# Designing an antibody Fv against a DUF1858 domain from Azeevirinae

A phenylalanine at the start of a helix is the landmark of this site. Around it lie a histidine, several small residues and a scattering of acidic side chains. The surface belongs to a DUF1858 domain-containing protein from Azeevirinae, and the sequence used may be a single domain of that protein.

Target sequence: MAEARIIHTTAEELRAKREELLREHPKLADVDPTEFCCSGCVAHDVAEVYGFEALDAWEALQEIEFLLGGS

Starting Fv: VH: QVQLQESGPGLVKPSETLSLTCTVSGGSMTIDYVYWGWIRQPPGKGLEWIGSISASGTAYYNPSLKSRVTISVDTSKNQFSLKMNSMTAADTAVYYCARIYKLIKPTRPPKISLILYYWGQGTLVTVSS VL: QSALTQPPSVSGAPGQRVAISCTGSSAYIGPGTSVHWYQQLPRTAPKLLIYGNSLRASGVPDRFSGSQSGTSASLVITGLQPEDEADYFCQSNDSRGRVVVFGTGTKVTVL

Folding the sequences together gives this model.
């Protein structure tokens, strides 16, 4: 089953949302999840260093990257 | 932004089963550092965690309630649910659903935090004949 | 008994400092866990105030601060305001991250 949120969202809309999130949270561009032992560890670091609003944005960015094909 | 909304009957007869559903919007249910929880609060009293479930179906329960509680998740509907058997007057409470973040600081030993960041507005469940 | 104990109430005049203790066993307050704090205004859901012992959630004024030492944690409110009148709960988990425990709750009254 395709993800429900994709039903009404185009790649253009996803890229626009990504740009907005990175404009609001520019330091997230520097977060490399492969440097961490797990997703909970990345999430802890984002929440501790940048706060929970940044963690929400990080979560949205990861979902957008997945939907856009991950490259 | 993530929003949670409880739904279900506000009145349950003694000995019957409570069934509540939490509908999640504005975010994914399938994040591996997130659990979905139920908490209750009897009127004028404190908060009691009932249980939590991951999107993959791994559930944990308050040991004092475990024998009569089941939590389930349906990611295709963006919902998770609570069933609590054998309700009594002592179970009258406001029931909240919550999105719980499991954050891990990789120290020795690891420092693990379960943080209830998003809450539903709560729904009052009264147990009365 | 509750795993985390708080005083039932504290009070202070506007502008004063109040402190709320949260005490528990090393199973819930210690090196493997952190204490989080929630504010609950009347007839509303709890709202995250402090997490990771001392980090303020978004929008929380810096007059709220948290700390942890040994098997105790503390929430301090300085410059007490009328809108701070609420119930406050500490919260932790076991070291394996499976069980959530709440404190007994503290009513803050602004005189």
């Amino acid at each position: 089953m395709a993800e429900a949120r994709i039903i009404h969202t185009t790649a253009e809309e996803l890229r626009a949302k990504r740009e907005e999130l990175l404009r609001e949270h520019p330091k997230l561009a520097d977060v490399d999840p492969t440097e961490f032992c797990c997703s909970g560890c990345v999430a802890h670091d984002v929440a501790e260093v940048y706060g929970f609003e940044a963690l929400d944005a990080w979560e949205a960015l990861q979902e957008i990257e997945f939907l856009l094909g991950g490259s | 932004q993530v929003q949670l909304q409880e739904s279900g009957p506000g009145l349950v007869k003694p000995s019957e089963t409570l069934s509540l559903t939490c509908t999640v919007s504005g975010g994914s249910m399938t994040i591996d550092y997130v659990y979905w929880g139920w908490i209750r609060q009897p009127p004028g009293k404190g908060l009691e965690w009932i249980g939590s479930i991951s999107a993959s179906g791994t559930a944990y329960y308050n040991p004092s309630l475990k024998s009569r509680v089941t939590i389930s998740v349906d990611t295709s509907k963006n919902q998770f649910s609570l069933k609590m058997n054998s309700m009594t007057a002592a179970d009258t409470a406001v029931y909240y659903c919550a999105r719980i973040y499991k954050l891990i600081k990789p120290t020795r030993p690891p420092k693990i935090s379960l943080i209830l960041y998003y809450w539903g507005q709560g729904t009052l469940v009264t147990v009365s004949s | 008994q509750s795993a985390l104990t708080q005083p039932p109430s504290v009070s202070g005049a506007p502008g004063q400092r109040v402190a709320i203790s949260c005490t528990g066993s090393s199973a819930y307050i210690g090196p493997g866990t952190s204490v989080h704090w929630y504010q609950q205004l009347p007839r509303t859901a709890p709202k995250l105030l402090i997490y990771g012992n001392s980090l303020r959630a978004s929008g929380v004024p810096d007059r709220f601060s948290g700390s942890q030492s040994g098997t105790s944690a503390s929430l301090v409110i300085t410059g007490l305001q009328p809108e701070d009148e609420a119930d406050y709960f500490c919260q932790s988990n076991d070291s394996r991250g499976r069980v959530v425990v709440f404190g007994t709750g503290t009513k803050v009254t602004v005189l």

Nothing here is measured: the structures are predictions, and each outcome comes from comparing one computed interface with another. Residues are numbered sequentially along each chain, not by an antibody scheme, and binder residues are marked VH or VL. Each candidate is made from the best design so far, called the parent, and is judged against it.

In the starting model, VH Y101, VH I115, VH Y117, VL L48 and VL Y51 surround target F52. CDR-H3 also runs along target G40, C41, A43 and H44. Target E48, D56 and E59 meet charged or hydrogen-bonding partners from VH.

## 1. VH P106M

VH P106M performs about level with the parent in silico. The CDR-H3 proline only grazes target C37 and C41, whereas the longer, flexible methionine settles against both. A sulfur-bearing, nonpolar side chain is a reasonable match for cysteines, but the closer contact brings no evident gain, and the proline stays.

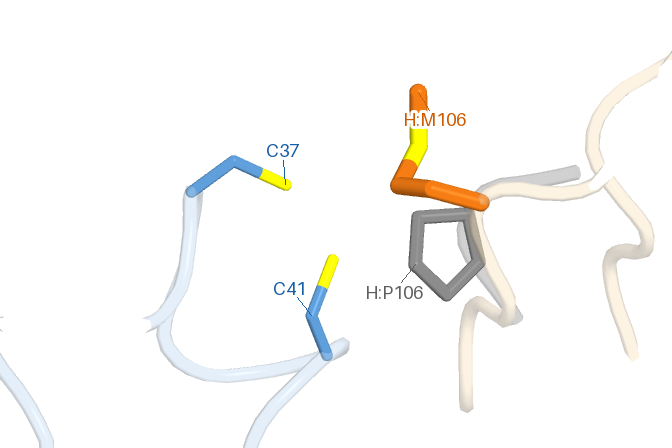
VH P106M beside target C37 and C41, with the old side chain in gray, the new one in orange and target residues in blue. Each close-up shows one of several predicted models, with close polar atoms joined by dashes; a bond that most other predictions lack is treated as absent in the text.

## 2. VH S28R/Y33N/Y101R

The candidate carrying VH S28R/Y33N/Y101R underperforms in silico. It has no reliably predicted binding position, so only the old contacts can be read. In CDR-H1, VH S28 sits at the fringe near target R5, E59 and E63, while VH Y33 covers target S39, A43 and L55. In CDR-H3, VH Y101 lies against target F52 and L55 and hydrogen-bonds to D56.

Arginine might seem to suit an acidic target, but these swaps remove both rings that cover target L55. That is a plausible cause of the decline, though no swap is tested alone. The parent is retained.

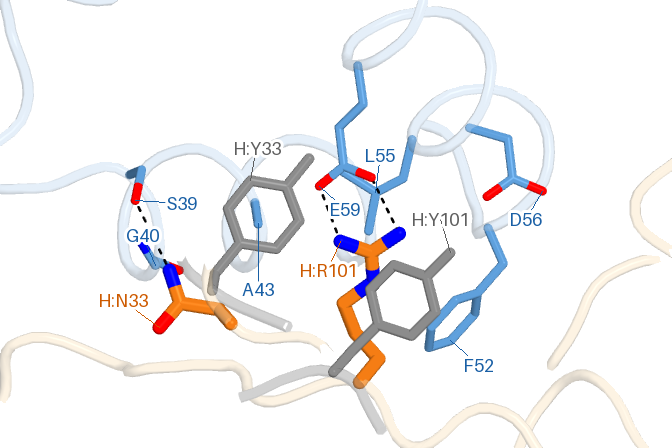
VH Y101R and VH Y33N, with target residues including S39, A43, F52, L55 and D56.

## 3. VH L103V/I115L and VL L55F

With VH L103V/I115L and VL L55F, the design underperforms by a wide margin in silico and is dropped. In the parent, VH L103 rests on target A43 and H44, VH I115 on target F52, and VL L55 of CDR-L2 on target E48. All three positions remain hydrophobic, yet the model can no longer place the Fv with confidence. Valine is shorter, leucine branches differently from isoleucine, and phenylalanine is bulkier, so shape may matter at one or more of them.

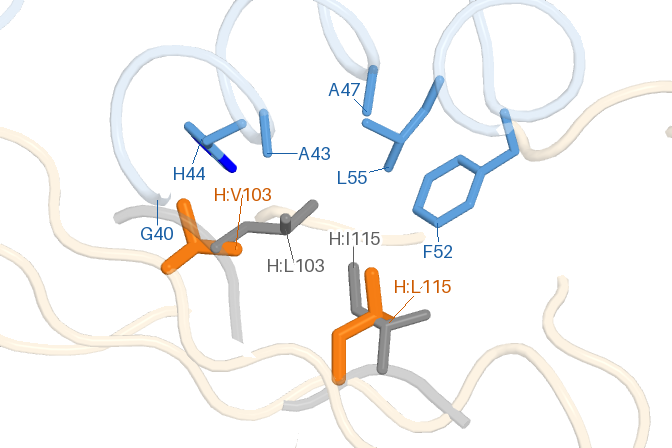
VH L103V and VH I115L, with target residues including A43, H44 and F52.

## 4. VH S28Y/Y117T and VL Y51T

VH S28Y/Y117T with VL Y51T underperforms the parent in silico, and the predicted docking is too uncertain to show new contacts. VH Y117, in CDR-H3, originally leans on target F52. The framework residue VL Y51 touches target A47 and F52 and hydrogen-bonds to the A47 backbone.

Threonine keeps a hydroxyl but has little of tyrosine's reach or surface, so the two threonines probably leave the target's phenylalanine poorly covered. A contribution from the larger residue at VH 28 cannot be excluded. None of the swaps is kept.

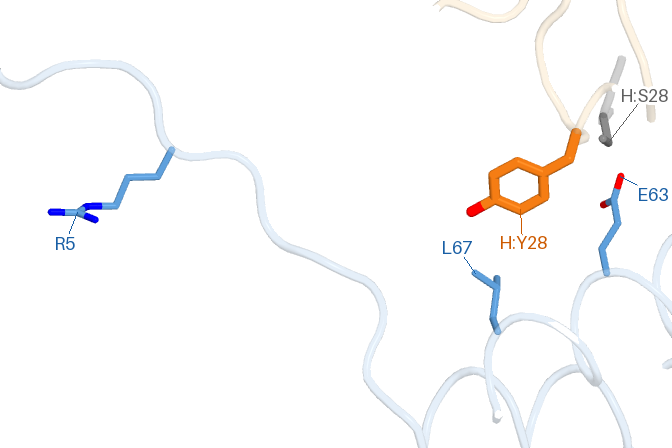
VH S28Y near target R5, E63 and L67.

## 5. VL G32R

VL G32R makes no appreciable difference in silico. Neither the glycine nor the arginine at this CDR-L1 position holds a steady contact with the target. A positive charge this far from the acidic residues appears to offer little, and the parent is unchanged.

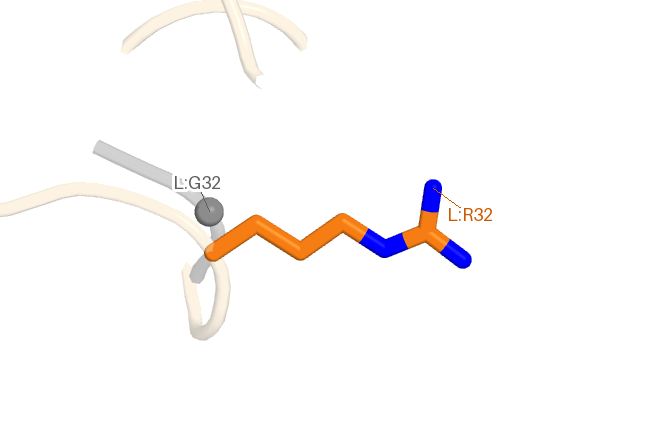
VL G32R, with no target residue close enough to be drawn.

## 6. VL Y51W

The single swap VL Y51W greatly outperforms the parent in silico. Tryptophan gives up the tyrosine's hydrogen bond to the backbone of target A47. It keeps contact with A47 and F52 and extends across target H44 and E48 as well. VH L103 also comes into contact with target F52.

The likely explanation is that the broad indole fills the space between the target's histidine and phenylalanine, over the small alanine, and that this coverage is worth more than the lost bond. The decline of the candidate with threonine here is consistent with that reading. This design becomes the parent.

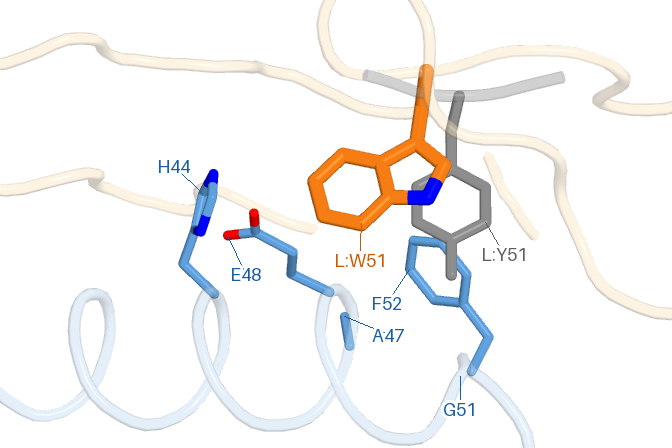
VL Y51W among target H44, A47, E48, G51 and F52.

## 7. VH I31N/Y117L and VL S58D

Together, VH I31N/Y117L and VL S58D outperform the parent in silico. At VH 31 in CDR-H1, asparagine lies against target E59 as isoleucine did, and leucine at VH 117 preserves the contact with target F52. The clearest change is in CDR-L2. Where VL S58 hydrogen-bonded to target E53, the aspartate nestles against target G51 and F52 and hydrogen-bonds to the backbone of F52 and E53.

These residues begin a helix, where free backbone NH groups welcome a carboxylate. Such capping may offset both the nearby negative charge of target E53 and the loss of F52 contacts from VH Y101, VH L103 and VH I115. The gain cannot be assigned to one swap, and all three pass into the new parent.

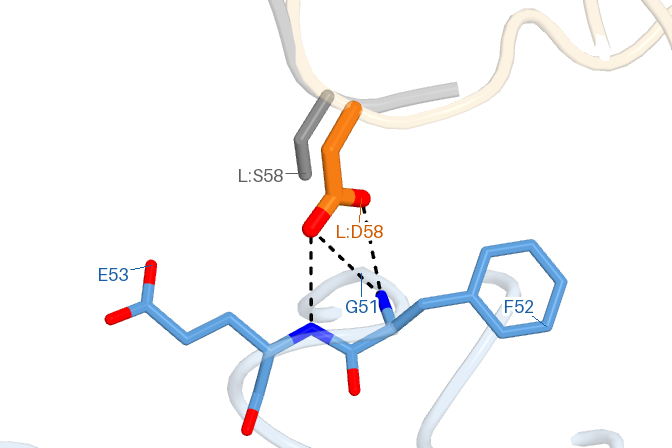
VL S58D beside target G51, F52 and E53.

## 8. VH L117A and VL A57S/D58Y

VH L117A combined with VL A57S/D58Y underperforms heavily in silico. Alanine at VH 117 still reaches target F52, but with much less side chain. In CDR-L2, serine at VL 57 loses the alanine's faint contact with F52. Tyrosine at VL 58 merely rests against target E53, without the aspartate's backbone hydrogen bonds.

VH Y101, VH L103 and VH I115 all regain contact with target F52, and the like-charge pairing is gone, but neither change rescues the candidate. Loss of the helix cap, thinner packing at VH 117, or both could be responsible. The parent stands.

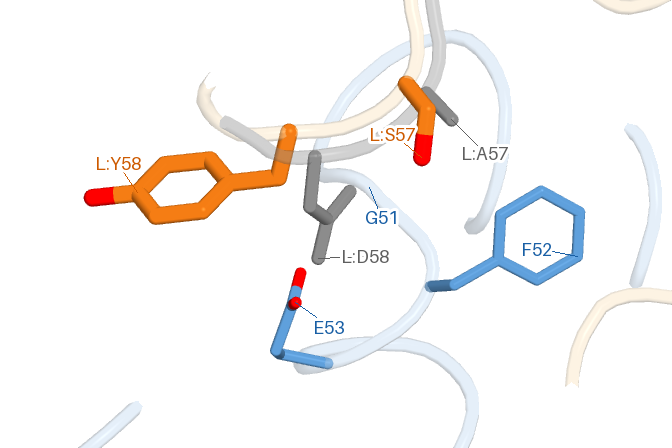
VL D58Y and VL A57S near target G51, F52 and E53.

## 9. VH Y33E/I115P/Y118F

The VH Y33E/I115P/Y118F candidate underperforms in silico and is set aside. VH Y33 spans target S39, G40, A43 and L55 in the parent, whereas glutamate only brushes S39. The neighbouring VH D32 also loses its hydrogen bond to target S39. Proline at VH 115 is as marginal to target F52 as the isoleucine has become. Phenylalanine at VH 118 in CDR-H3 still touches target D56 but lacks the hydroxyl to bond with it.

VH R99 gains a salt bridge to target D56, and VH Y101 and VH L103 touch F52 again. These gains seem too small to repay the uncovered patch and the missing hydrogen bonds.

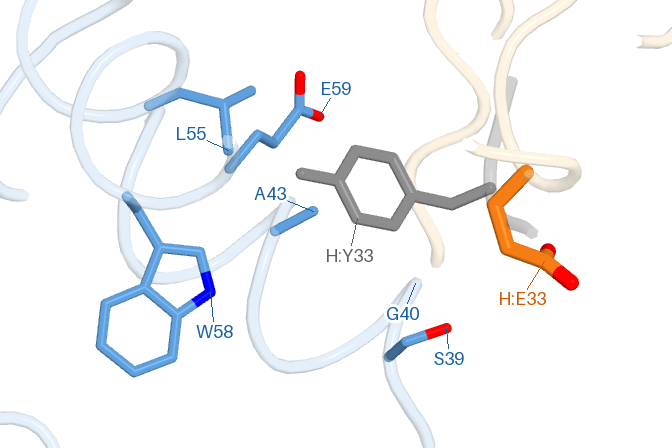
VH Y33E, with target residues including S39, G40, A43 and L55.

## 10. VH S28H/R99L/I115Y

In silico, VH S28H/R99L/I115Y underperforms severely, with no dependable model of the complex. VH S28 and VH I115 make only glancing contacts in the parent, but VH R99 in CDR-H3 forms a salt bridge with target E59. Leucine cannot supply that charge, which makes it the leading suspect, although a tyrosine at VH 115 could also crowd target F52. The swaps are discarded.

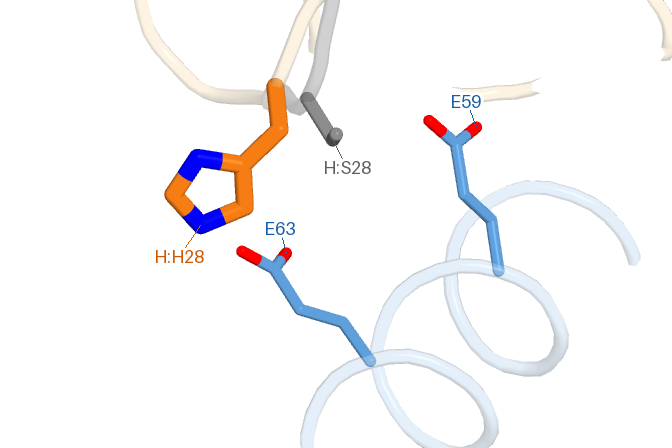
VH S28H near target E59 and E63, with the variant laid onto the parent's pose.

## 11. VH S28N

VH S28N roughly matches the parent in silico. Serine only skims target E59 and E63, while asparagine reaches far enough to hydrogen-bond to E63. A bond at the edge of an interface competes with water, which may be why it adds so little. Serine is retained.

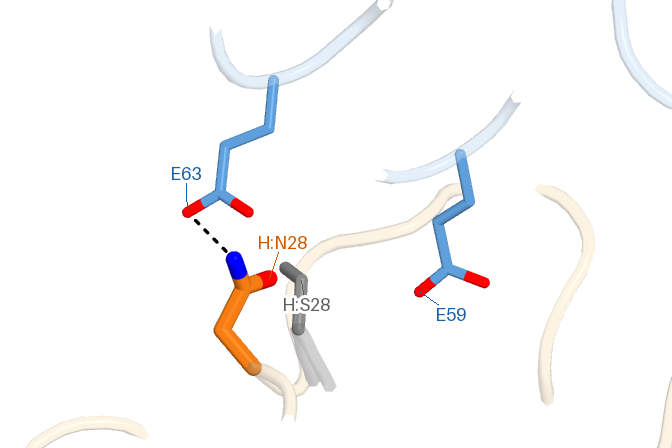
VH S28N beside target E59 and E63.

## 12. VL R96S

The in silico result is essentially unchanged by VL R96S. This CDR-L3 position has no lasting target contact as either arginine or serine. As with VL 32, altering a charge away from the interface has little predicted effect, and the swap is not carried forward.

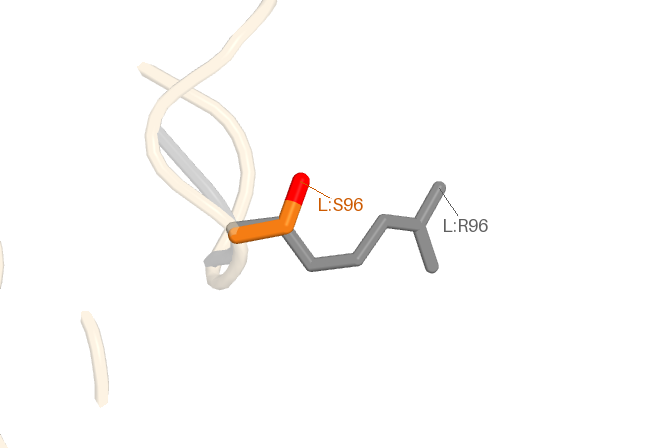
VL R96S, with no target residue near enough to appear.

## 13. VH S28M/Y118L and VL L55E

VH S28M/Y118L plus VL L55E underperforms the parent by a long way in silico. Methionine at VH 28 reaches target E63, and VH N31 picks up a hydrogen bond to target E59. However, leucine at VH 118 loses hold of target D56 altogether. Glutamate at VL 55 still lies against target E48, now placing one negative charge beside another.

Unlike VL D58, this carboxylate has no backbone hydrogen bonds to compensate. Repulsion and the lost D56 contact are both credible causes, and the parent remains in place.

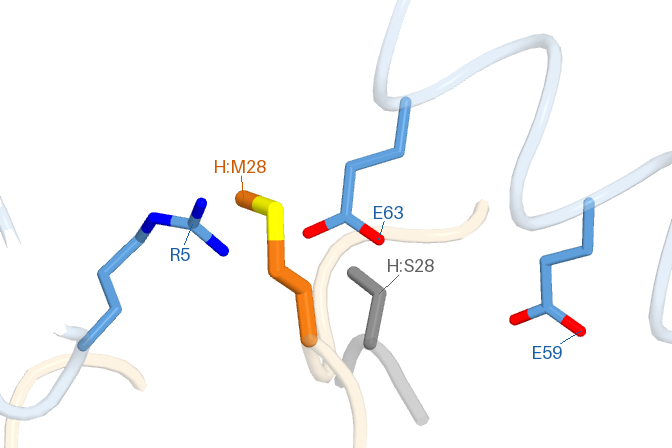
VH S28M near target R5, E59 and E63.

## 14. VH S28G/R99S/L117I

A large drop follows VH S28G/R99S/L117I, which underperforms in silico. Glycine at VH 28 gives up a marginal contact, and isoleucine at VH 117 continues to touch target F52. Serine at VH 99 loses the salt bridge and all steady contact with the target. VH Y33 now touches target E59, but cannot balance its charge.

Both candidates lacking VH R99 fall far behind, which suggests that the salt bridge matters, though each carries other swaps. This candidate is not kept.

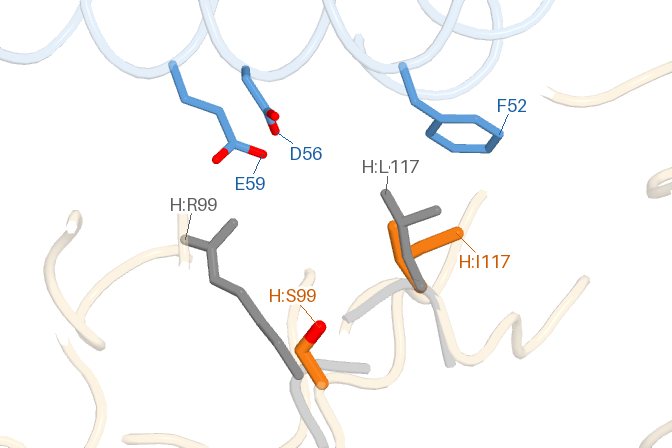
VH L117I and VH R99S, with target F52, D56 and E59.

## 15. VH L103I

On its own, VH L103I underperforms in silico. Isoleucine touches target A43 and H44 just as leucine does, so the contacts do not explain the difference. Branching next to the backbone may fit this stretch of CDR-H3 less well. Valine shares that branching and was part of a candidate that also declined. Leucine stays.

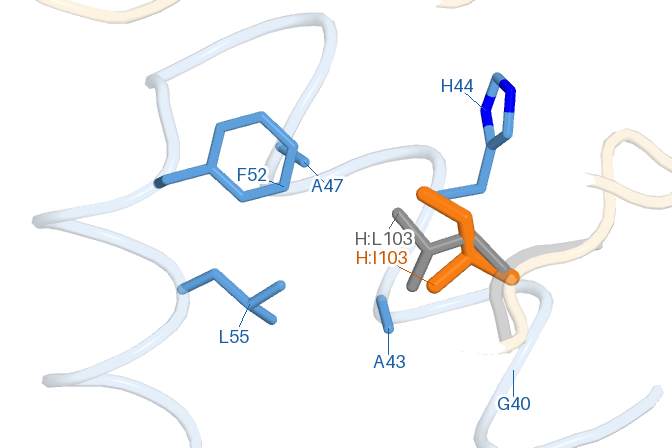
VH L103I, with target residues including G40, A43, H44 and A47.

## The resulting design

The best design overall is candidate 7, which carries VH I31N/Y117L and VL Y51W/S58D. It far outperforms the starting Fv in silico, and its interface is predicted with confidence.

Final Fv: VH: QVQLQESGPGLVKPSETLSLTCTVSGGSMTNDYVYWGWIRQPPGKGLEWIGSISASGTAYYNPSLKSRVTISVDTSKNQFSLKMNSMTAADTAVYYCARIYKLIKPTRPPKISLILLYWGQGTLVTVSS VL: QSALTQPPSVSGAPGQRVAISCTGSSAYIGPGTSVHWYQQLPRTAPKLLIWGNSLRADGVPDRFSGSQSGTSASLVITGLQPEDEADYFCQSNDSRGRVVVFGTGTKVTVL

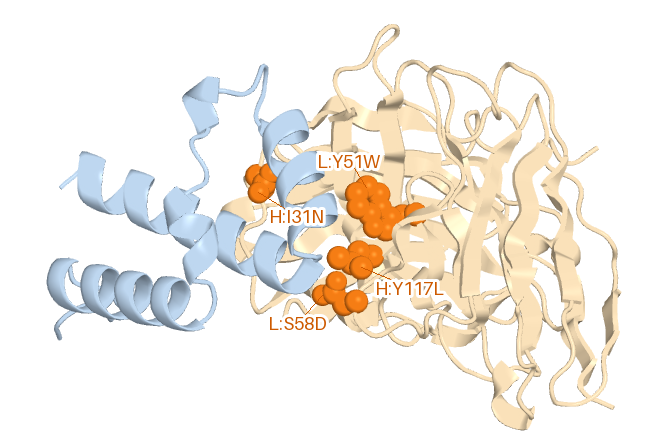
The whole final complex, with the target in pale blue, the binder in pale orange and side chains that differ from the start as orange spheres.

## What this target wants from a binder

The predictions favor broad hydrophobic cover over target H44, A47, E48 and F52. Tryptophan at VL 51 is the best-supported choice, since it improves the design unaided. VL L48 and VH L117 complete the packing around F52, and leucine is preferred to isoleucine at VH 103, against target A43 and H44. Nearby, the best model keeps VH Y33 and VH Y101 over target L55 and a backbone hydrogen bond from VH I104 to target G40.

The predictions also favor precisely placed polar partners, although this evidence comes from combined swaps. These are arginine at VH 99 for target E59, tyrosine hydroxyls at VH 101 and VH 118 for target D56, and aspartate at VL 58 for the backbone of target F52 and E53.

The modelled results argue against small residues at VL 51 or VH 117, an acid at VH 33 or VL 55, and removal of the VH 99 charge. Extra contacts at VH 28 or VH 106 and charge changes at VL 32 or VL 96 are expected to bring little.